# Nanobody design against a bacterial phosphoserine phosphatase

Target, bacterial phosphoserine phosphatase: MRTAYCFDLDGTLTRQELLPLIASSVGLEDEIEVLTQATIDGFLPFDKSFKLRVRLLRDANLEWIHSALRQQVELDPHIQAFISARPRQCFVVTGNLDLWVEPVLERLGVRSFTSRARMRDGCLEGVEEILHKGDAVTSLRGEFERIVAVGEGMNDVPMFEAADLRVAYGGVHVPNRVLTGLSDFVVHEGEALCRLLNML

Starting nanobody (numbered sequentially along the chain): QVQLVESGGGLVQVGGSLRLSCVVSGSVSSTGPIGWYRQAPGKRREMVADILFGGYAEYAGSVKGRFTISRDNAKKTSYLQMNNVKPEDTGVYYCRLSNYYSYWGQGTQVTVSS

A model of the two together, with the target as the first chain:
Amino acid sequence: MRTAYCFDLDGTLTRQELLPLIASSVGLEDEIEVLTQATIDGFLPFDKSFKLRVRLLRDANLEWIHSALRQQVELDPHIQAFISARPRQCFVVTGNLDLWVEPVLERLGVRSFTSRARMRDGCLEGVEEILHKGDAVTSLRGEFERIVAVGEGMNDVPMFEAADLRVAYGGVHVPNRVLTGLSDFVVHEGEALCRLLNML
Amino acid sequence: QVQLVESGGGLVQVGGSLRLSCVVSGSVSSTGPIGWYRQAPGKRREMVADILFGGYAEYAGSVKGRFTISRDNAKKTSYLQMNNVKPEDTGVYYCRLSNYYSYWGQGTQVTVSS
């Protein structure tokens, strides 16, 4: 049976949330946090909030962002080893912007689904497409018979609903309660996650 | 805006070698897989080899052991080294960059002659 393993990026593969790091690298952490919290609290739809956050960071120095991500992002070593053993079965599924998270995706070196930047004259103009994580998982059905989703946050619900097996991962943050309610498994350490994934 | 340009095709004798190149240009994320596909006249386009950004390659059974795919991520370039070529390797070779979307090159002709 050919199985795909779909991993959320922020707070699952990485020990850090990437958008706060991106914002802080250019002195906009407070502004981005206000919009992020408003989105979490339900005052802003995710799509509008994400587009506005991209607009606030539009003119940020991309090399500063990339340098900060290279220096500060930590990958879970057990999950990284799992991916390296099965690179063609593992996928990164993130709503974050492809342009920004490129250095992290390069380090992982496997296929990924991201939100896509709109570029004009070599500069970031805005968001071309916001990733729907459920659609990303569904797109793999032609290639894989079984899909395992791994995530921790509310934004992973569409991915979990589209997957065959759902693993809530609590190795970085406490998993969202709605997500754990949809999950087949809950694990709290990277090594335990990888032992579980090897058995599936 | 995105452009894939293949080069290095041509005439090669049976048992010989040929190296194809594919250069990706334009404002596109280059972290996706780069693949080589081929199409003989009257046949379907088929996968020959594919390589992930991390360097993990996969090959069609018919070319495994004879062809080697590689990529230079800094140059956004993929290479297909074709060794010990056979008449059935004749066809138009296409480069593909894929992630969520697929981008294709124009193709380069490889003709294997006795």
């Amino acid at each position: 049976m050919r199985t795909a393993y779909c991993f959320d990026l922020d707070g699952t593969l990485t020990r850090q949330e990437l958008l706060p790091l991106i914002a802080s690298s250019v002195g906009l952490e407070d502004e981005i946090e206000v919009l992020t919290q408003a989105t979490i609290d339900g005052f802003l739809p995710f799509d509008k909030s994400f587009k506005l956050r991209v607009r606030l960071l539009r003119d940020a120095n991309l090399e500063w962002i990339h340098s900060a991500l290279r220096q500060q992002v930590e990958l879970d070593p057990h999950i990284q080893a799992f991916i390296s053993a099965r690179p063609r079965q593992c996928f990164v599924v993130t709503g974050n912007l492809d342009l920004w998270v490129e250095p992290v995706l390069e380090r992982l070196g496997v296929r990924s689904f991201t939100s896509r930047a709109r570029m004009r004259d070599g500069c970031l103009e805005g968001v071309e497409e916001i990733l729907h994580k459920g659609d990303a998982v569904t797109s793999l059905r032609g290639e894989f018979e079984r899909i395992v989703a791994v995530g921790e946050g509310m934004n992973d619900v569409p991915m979990f609903e589209a997957a065959d097996l759902r693993v809530a991962y609590g190795g970085v943050h406490v998993p969202n309660r709605v997500l754990t309610g949809l999950s087949d498994f809950v694990v709290h350490e990277g090594e335990a996650l990888c032992r579980l994934l090897n058995m599936l | 805006q995105v452009q894939l340009v293949e080069s290095g095709g041509g005439l090669v004798q049976v048992g010989g070698s040929l190296r194809l190149s594919c250069v990706v240009s334009g404002s596109v994320s280059s972290t996706g897989p780069i693949g080589w596909y081929r199409q003989a006249p009257g046949k379907r386009r088929e996968m020959v080899a594919d390589i992930l950004f991390g360097g993990y390659a996969e090959y069609a059974g018919s070319v495994k052991g004879r062809f080697t795919i590689s990529r230079d991520n800094a140059k956004k370039t993929s290479y297909l080294q074709m060794n010990n070529v056979k008449p059935e390797d004749t066809g138009v070779y296409y480069c593909r960059l894929s992630n969520y979307y697929s981008y294709w090159g124009q193709g380069t002709q490889v003709t294997v002659s006795s």

All structures and binding changes here were predicted by computation, and none was observed in an experiment.

## 1. A57->E

The binder's A57, in CDR2, only grazed the target's R88. With glutamate there, the variant ranked far lower than the starting design, which remained the parent sequence. No reliable pose emerged. An acid near an arginine looks attractive, but the larger, charged side chain may have disturbed the surrounding loop.

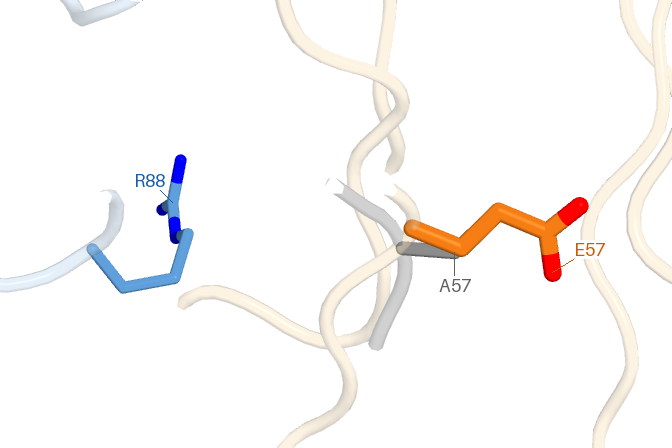
A57->E beside the target's R88, with the old side chain in gray, the new one in orange and target residues in blue. Each close-up shows one of several predicted models, with close polar atoms joined by dashes; some don't hold up in repeat predictions, and the text doesn't count them.

## 2. S29->R + S30->E

In the binder's CDR1, S29 had no stable contact, and S30 brushed the target's E102. The pair of swaps ranked far lower and was dropped. The model could not place the nanobody with confidence. Repulsion between the new E30 and the target's E102 was plausible, but neither swap was tested alone.

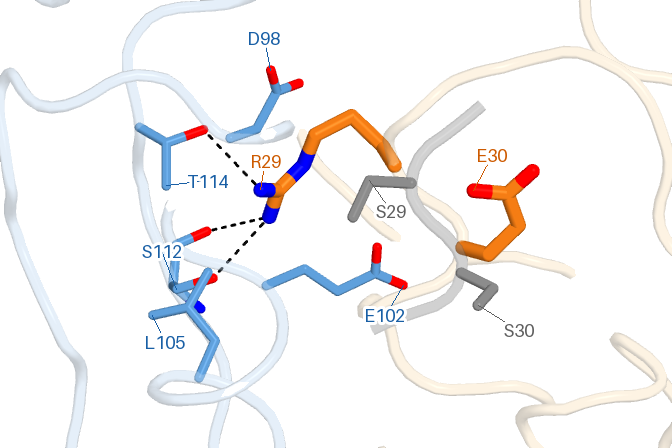
S29->R + S30->E with the target's D98, E102, L105, S112 and T114.

## 3. S98->E + Y100->E

Both swaps lay in CDR3, where S98 made no lasting contact and Y100 rested against the target's F113. This variant ranked higher and became the parent sequence.

The binder's E100 formed a salt bridge with the target's R116, despite lying near the like-charged E129, while E98 found no steady partner. Binder Y101 lost its hydrogen bond to R116, and binder F53 gained packing on the target's E102 and L105. The new charge pair probably helped, though the swaps could not be credited separately.

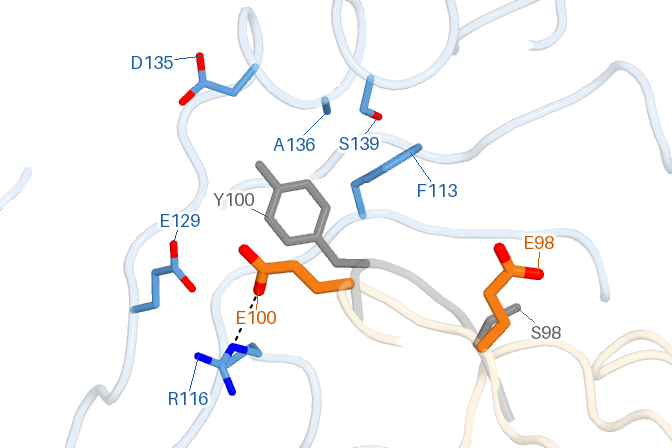
S98->E + Y100->E with the target's F113, R116, E129, D135, A136 and S139.

## 4. D50->I

The binder's D50, in CDR2, formed a salt bridge with the target's R88. Isoleucine ranked far lower, so aspartate stayed. The variant had no dependable pose. A hydrocarbon side chain can neither balance arginine's charge nor accept its hydrogen bonds, which suggested that this pairing was an anchor.

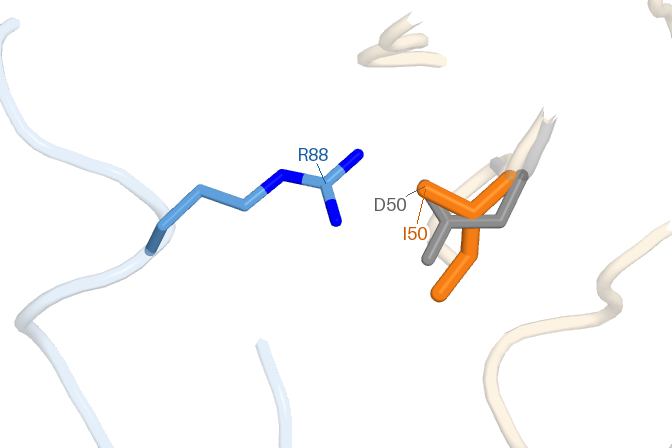
D50->I laid onto the parent sequence's pose, beside the target's R88.

## 5. S29->F + Y56->D

Binder S29 now lay against the target's D98. In CDR2, Y56 packed on the target's S84, P87 and G109 and made a backbone hydrogen bond to R88. The variant ranked lower, and neither swap was kept.

F29 rested on the target's E102. D56 retained the P87 contact and the backbone bond and added a salt bridge to R88, but no longer reached S84 or G109. The extra charge pair may not have repaid the loss of the ring, although F29 could also have contributed.

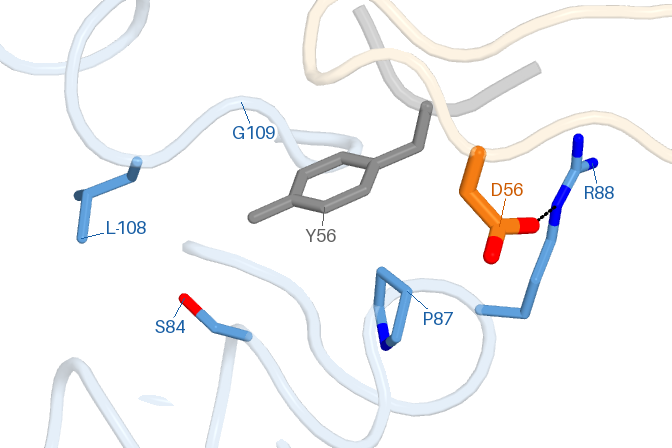
Y56->D with the target's S84, P87, R88, L108 and G109.

## 6. Y101->R

In the parent sequence, Y101 of CDR3 had no steady contact with the target. Arginine ranked higher and was carried forward.

R101 had no stable partner either. However, binder E100 now packed on the target's R116 and was no longer close to E129, and binder D50 gained a backbone hydrogen bond to R88. The benefit was probably indirect, perhaps through a better-positioned CDR3.

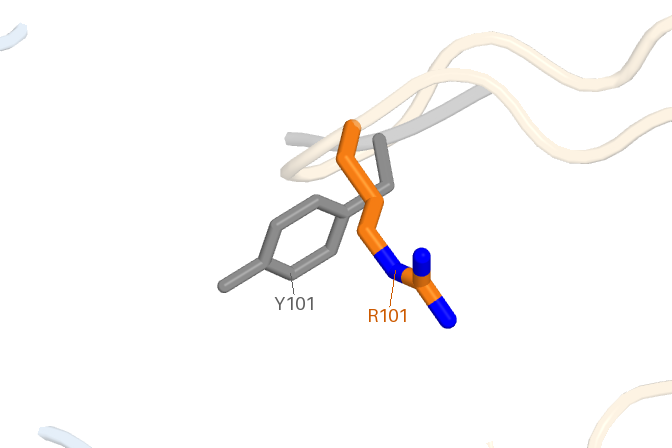
Y101->R, with no target residue near enough to be drawn.

## 7. F53->W + E100->Q

F53, in CDR2, lay against the target's helical residues E102, L105 and E106, while binder E100 packed on R116 and formed a salt bridge with it. Together the swaps ranked lower, leaving the parent sequence unchanged.

W53 touched the target's E106 and G109 instead, and the binder's framework residue N73 lost its hydrogen bond to E106. Neutral Q100 left R116, packing on F113 and hydrogen bonding to the backbone of T114. Either a poorer fit of the larger ring or the missing charge could have been responsible.

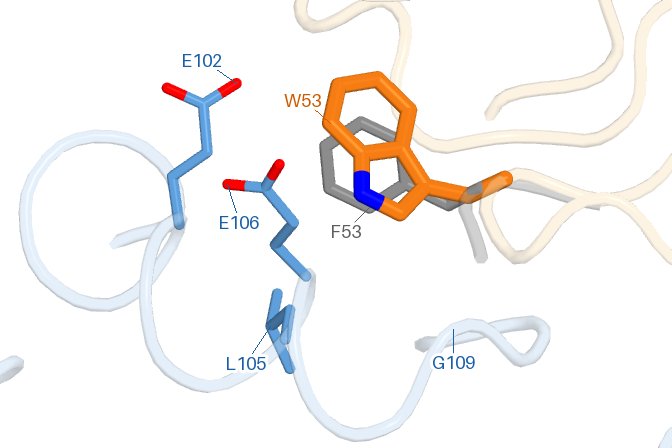
F53->W with the target's E102, L105, E106 and G109.

## 8. E58->D

The binder's E58, in CDR2, both packed against the target's R88 and formed a salt bridge with it. The shorter acid ranked about level with the parent sequence and was not adopted.

D58 preserved the salt bridge without the packing. Nearby, binder Y56 traded its backbone bond to R88 for packing on that residue. Charge seemed to matter more here than side-chain length.

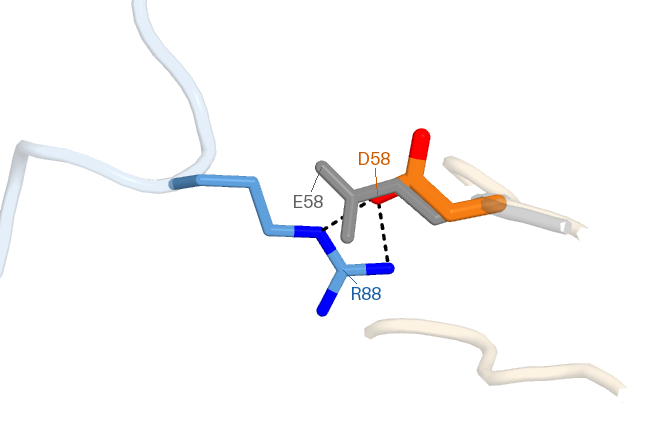
E58->D beside the target's R88.

## 9. G54->S + E58->D

G54, in CDR2, made a backbone-to-backbone hydrogen bond with the target's G109, and binder E58 was paired with R88. The ranking was essentially unchanged, and the parent sequence stood.

D58 again held the salt bridge, but S54 had no steady contact and the pose shifted. CDR1 found a different footing, with V28 on the target's D98 and L99 and T31 on L105. Those contacts may have offset the ones that were lost.

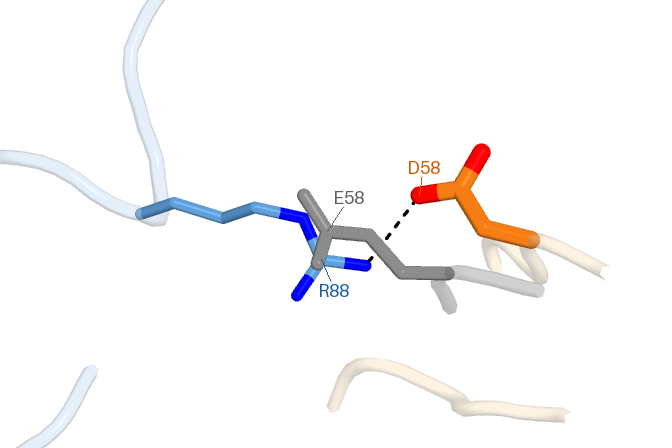
E58->D and the target's R88.

## 10. L52->S

The binder's L52, in CDR2, nestled against the target's P87 and R88. Serine ranked lower and was discarded.

S52 only skimmed R88, the nanobody shifted, and binder D50 lost its backbone hydrogen bond to R88. A proline ring and the aliphatic stem of an arginine offer nonpolar surface, which leucine probably covered better than a small polar residue could.

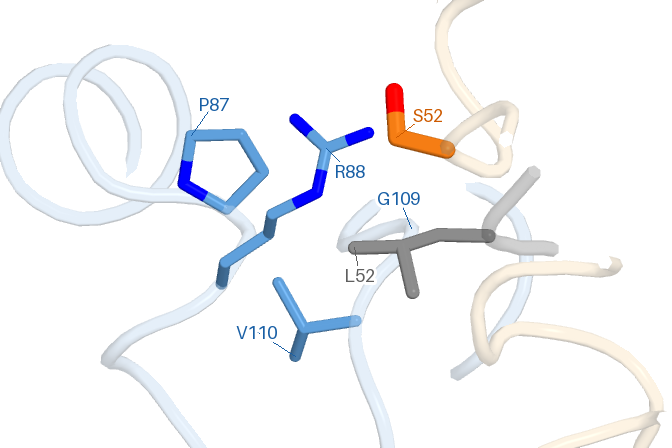
L52->S with the target's P87, R88, G109 and V110.

## 11. I51->K

I51, also in CDR2, had only marginal contact with the target's R88. The lysine variant ranked far lower and was set aside. It yielded no trustworthy pose. This isoleucine usually points into a nanobody's core, so a charge there may have unsettled the loop, and repulsion from R88 was also possible.

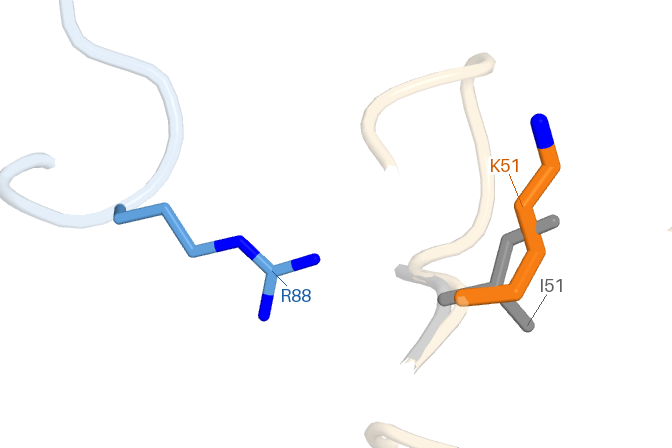
I51->K laid onto the parent sequence's pose, beside the target's R88.

## 12. P33->L

In CDR1, P33 packed against the target's R111. Leucine ranked far lower, and proline was retained.

L33 still packed on R111, and the other changes were modest: binder T31 moved from the target's E102 to hydrogen bond with S112, and binder E100 again approached the target's E129. The contacts did not explain so large a drop. Proline's rigid backbone may have helped hold the loop in shape.

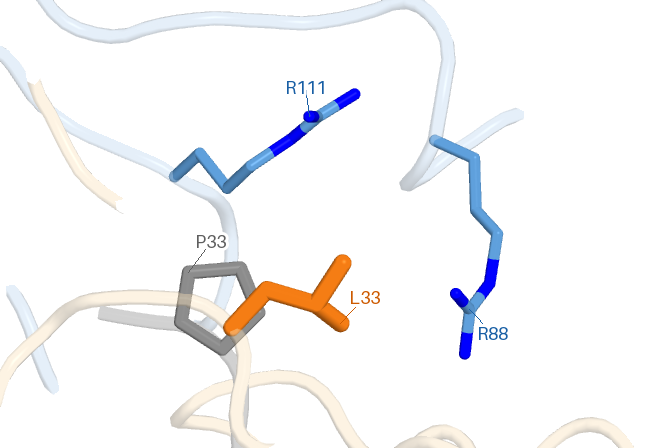
P33->L with the target's R88 and R111.

## 13. G54->A

This swap added a methyl group to binder G54, whose backbone was hydrogen bonded to that of the target's G109. The variant ranked far lower and went no further.

A54 was left just grazing G109, the hydrogen bond was gone, and the pose shifted. Glycine probably allowed the close backbone approach, since serine had also lost that bond. Yet the serine variant, which also carried E58->D, had held its rank, so the lost bond alone did not explain the drop.

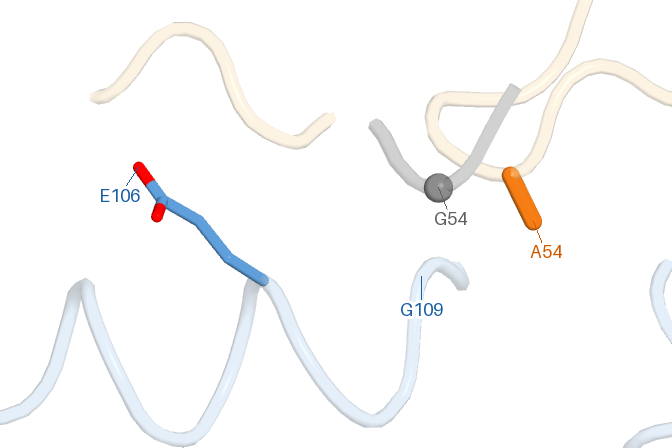
G54->A with the target's E106 and G109.

## 14. Y56->S

The binder's Y56 spanned the target's S84, P87 and G109, with a backbone hydrogen bond to R88. With serine, the design ranked lower, so tyrosine stayed.

S56 kept the P87 contact and the backbone bond and added another hydrogen bond to R88, but lost S84 and G109. As with aspartate, a new polar interaction apparently could not replace the ring's broad coverage.

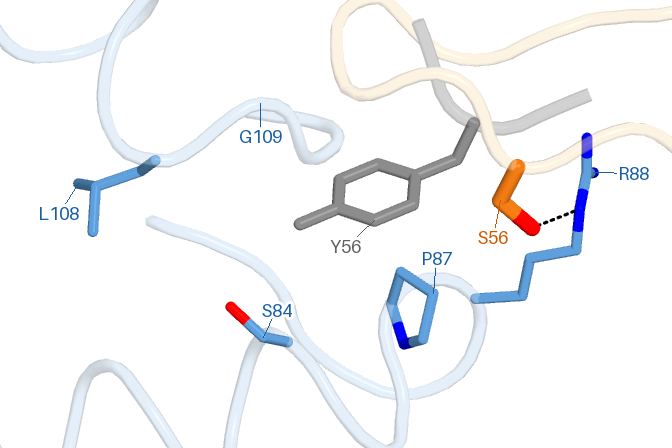
Y56->S with the target's S84, P87, R88, L108 and G109.

## 15. I51->Q + G54->Y

Binder I51 lightly touched the target's R88, and binder G54 was bonded backbone to backbone with G109. This combination ranked far lower and was not kept. No convincing pose was found. Glutamine may have weakened the support beneath CDR2, or tyrosine may have crowded the target, and the variant could not distinguish the two.

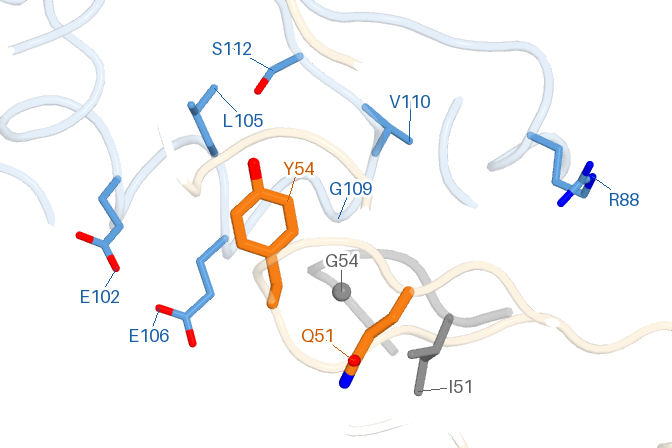
I51->Q + G54->Y with the target's R88, E102, L105, E106, G109, V110 and S112.

## 16. Y56->D + E98->S

Binder Y56 covered the target's S84, P87 and G109, and in the current parent sequence binder E98 formed a salt bridge with R111. The variant ranked far lower, and both swaps were dropped.

D56 again gained a salt bridge to R88 while losing S84 and G109, and S98 had no stable contact. Losing the tyrosine probably accounted for some of the decline, as in the earlier variants, but the share due to S98 was unknown.

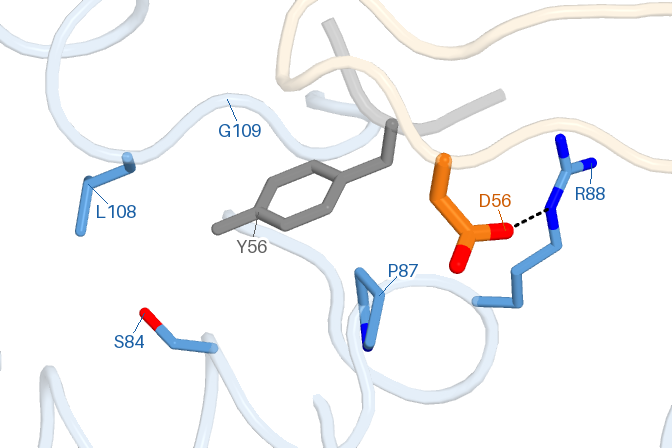
Y56->D with the target's S84, P87, R88, L108 and G109.

## 17. E98->N

This swap replaced the CDR3 glutamate paired with the target's R111 by a shorter, neutral amide. It ranked higher, and the variant became the parent sequence.

N98 made only slight contact with R111, so the contacts did not account for the gain. The salt bridge was evidently dispensable in the model. It may not have repaid the cost of taking a charged group out of water.

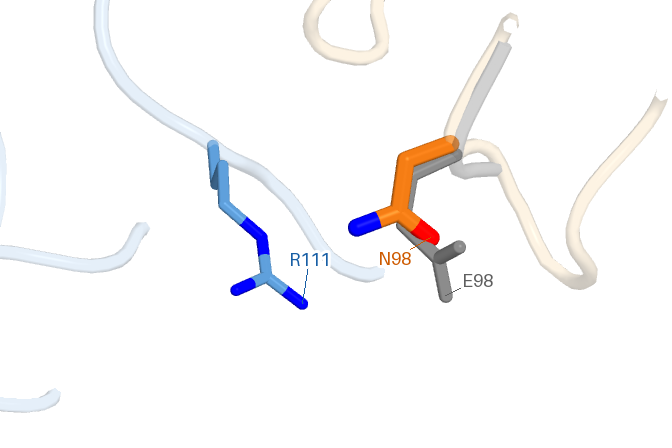
E98->N beside the target's R111.

## The best design

The best design carried S98->N + Y100->E + Y101->R, all in CDR3. It ranked far higher than the start in predicted binding, with a confidently modelled interface.

Final sequence: QVQLVESGGGLVQVGGSLRLSCVVSGSVSSTGPIGWYRQAPGKRREMVADILFGGYAEYAGSVKGRFTISRDNAKKTSYLQMNNVKPEDTGVYYCRLNNERSYWGQGTQVTVSS

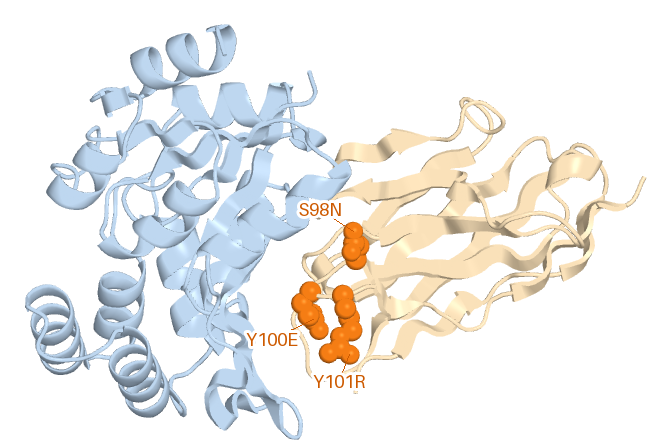
The whole final complex, with the target in pale blue, the binder in pale orange and side chains that differ from the start as orange spheres.

## What this target wants from a binder

The predictions favored an interface built on CDR2 around the target's P87 and R88. On the binder, that meant aspartate at 50, an acid of either length at 58, and leucine at 52 and tyrosine at 56 for packing. Binder F53 and N73 met the target helix bearing E106, while G54 allowed a backbone bond to G109. In CDR1, P33 lay against the target's R111.

In CDR3, the favored combination was glutamate at 100 facing the target's R116, neutral asparagine at 98, and arginine at 101, which appeared to act indirectly.

The predictions argued against removing the acid at binder position 50, shrinking L52 or Y56 to small polar residues, putting leucine at 33, or introducing lysine at 51 or glutamate at 57. Glycine was the safest choice at 54, although one serine variant was tolerated. Extra salt bridges were no guarantee of better predicted binding, especially when they came at the expense of packing.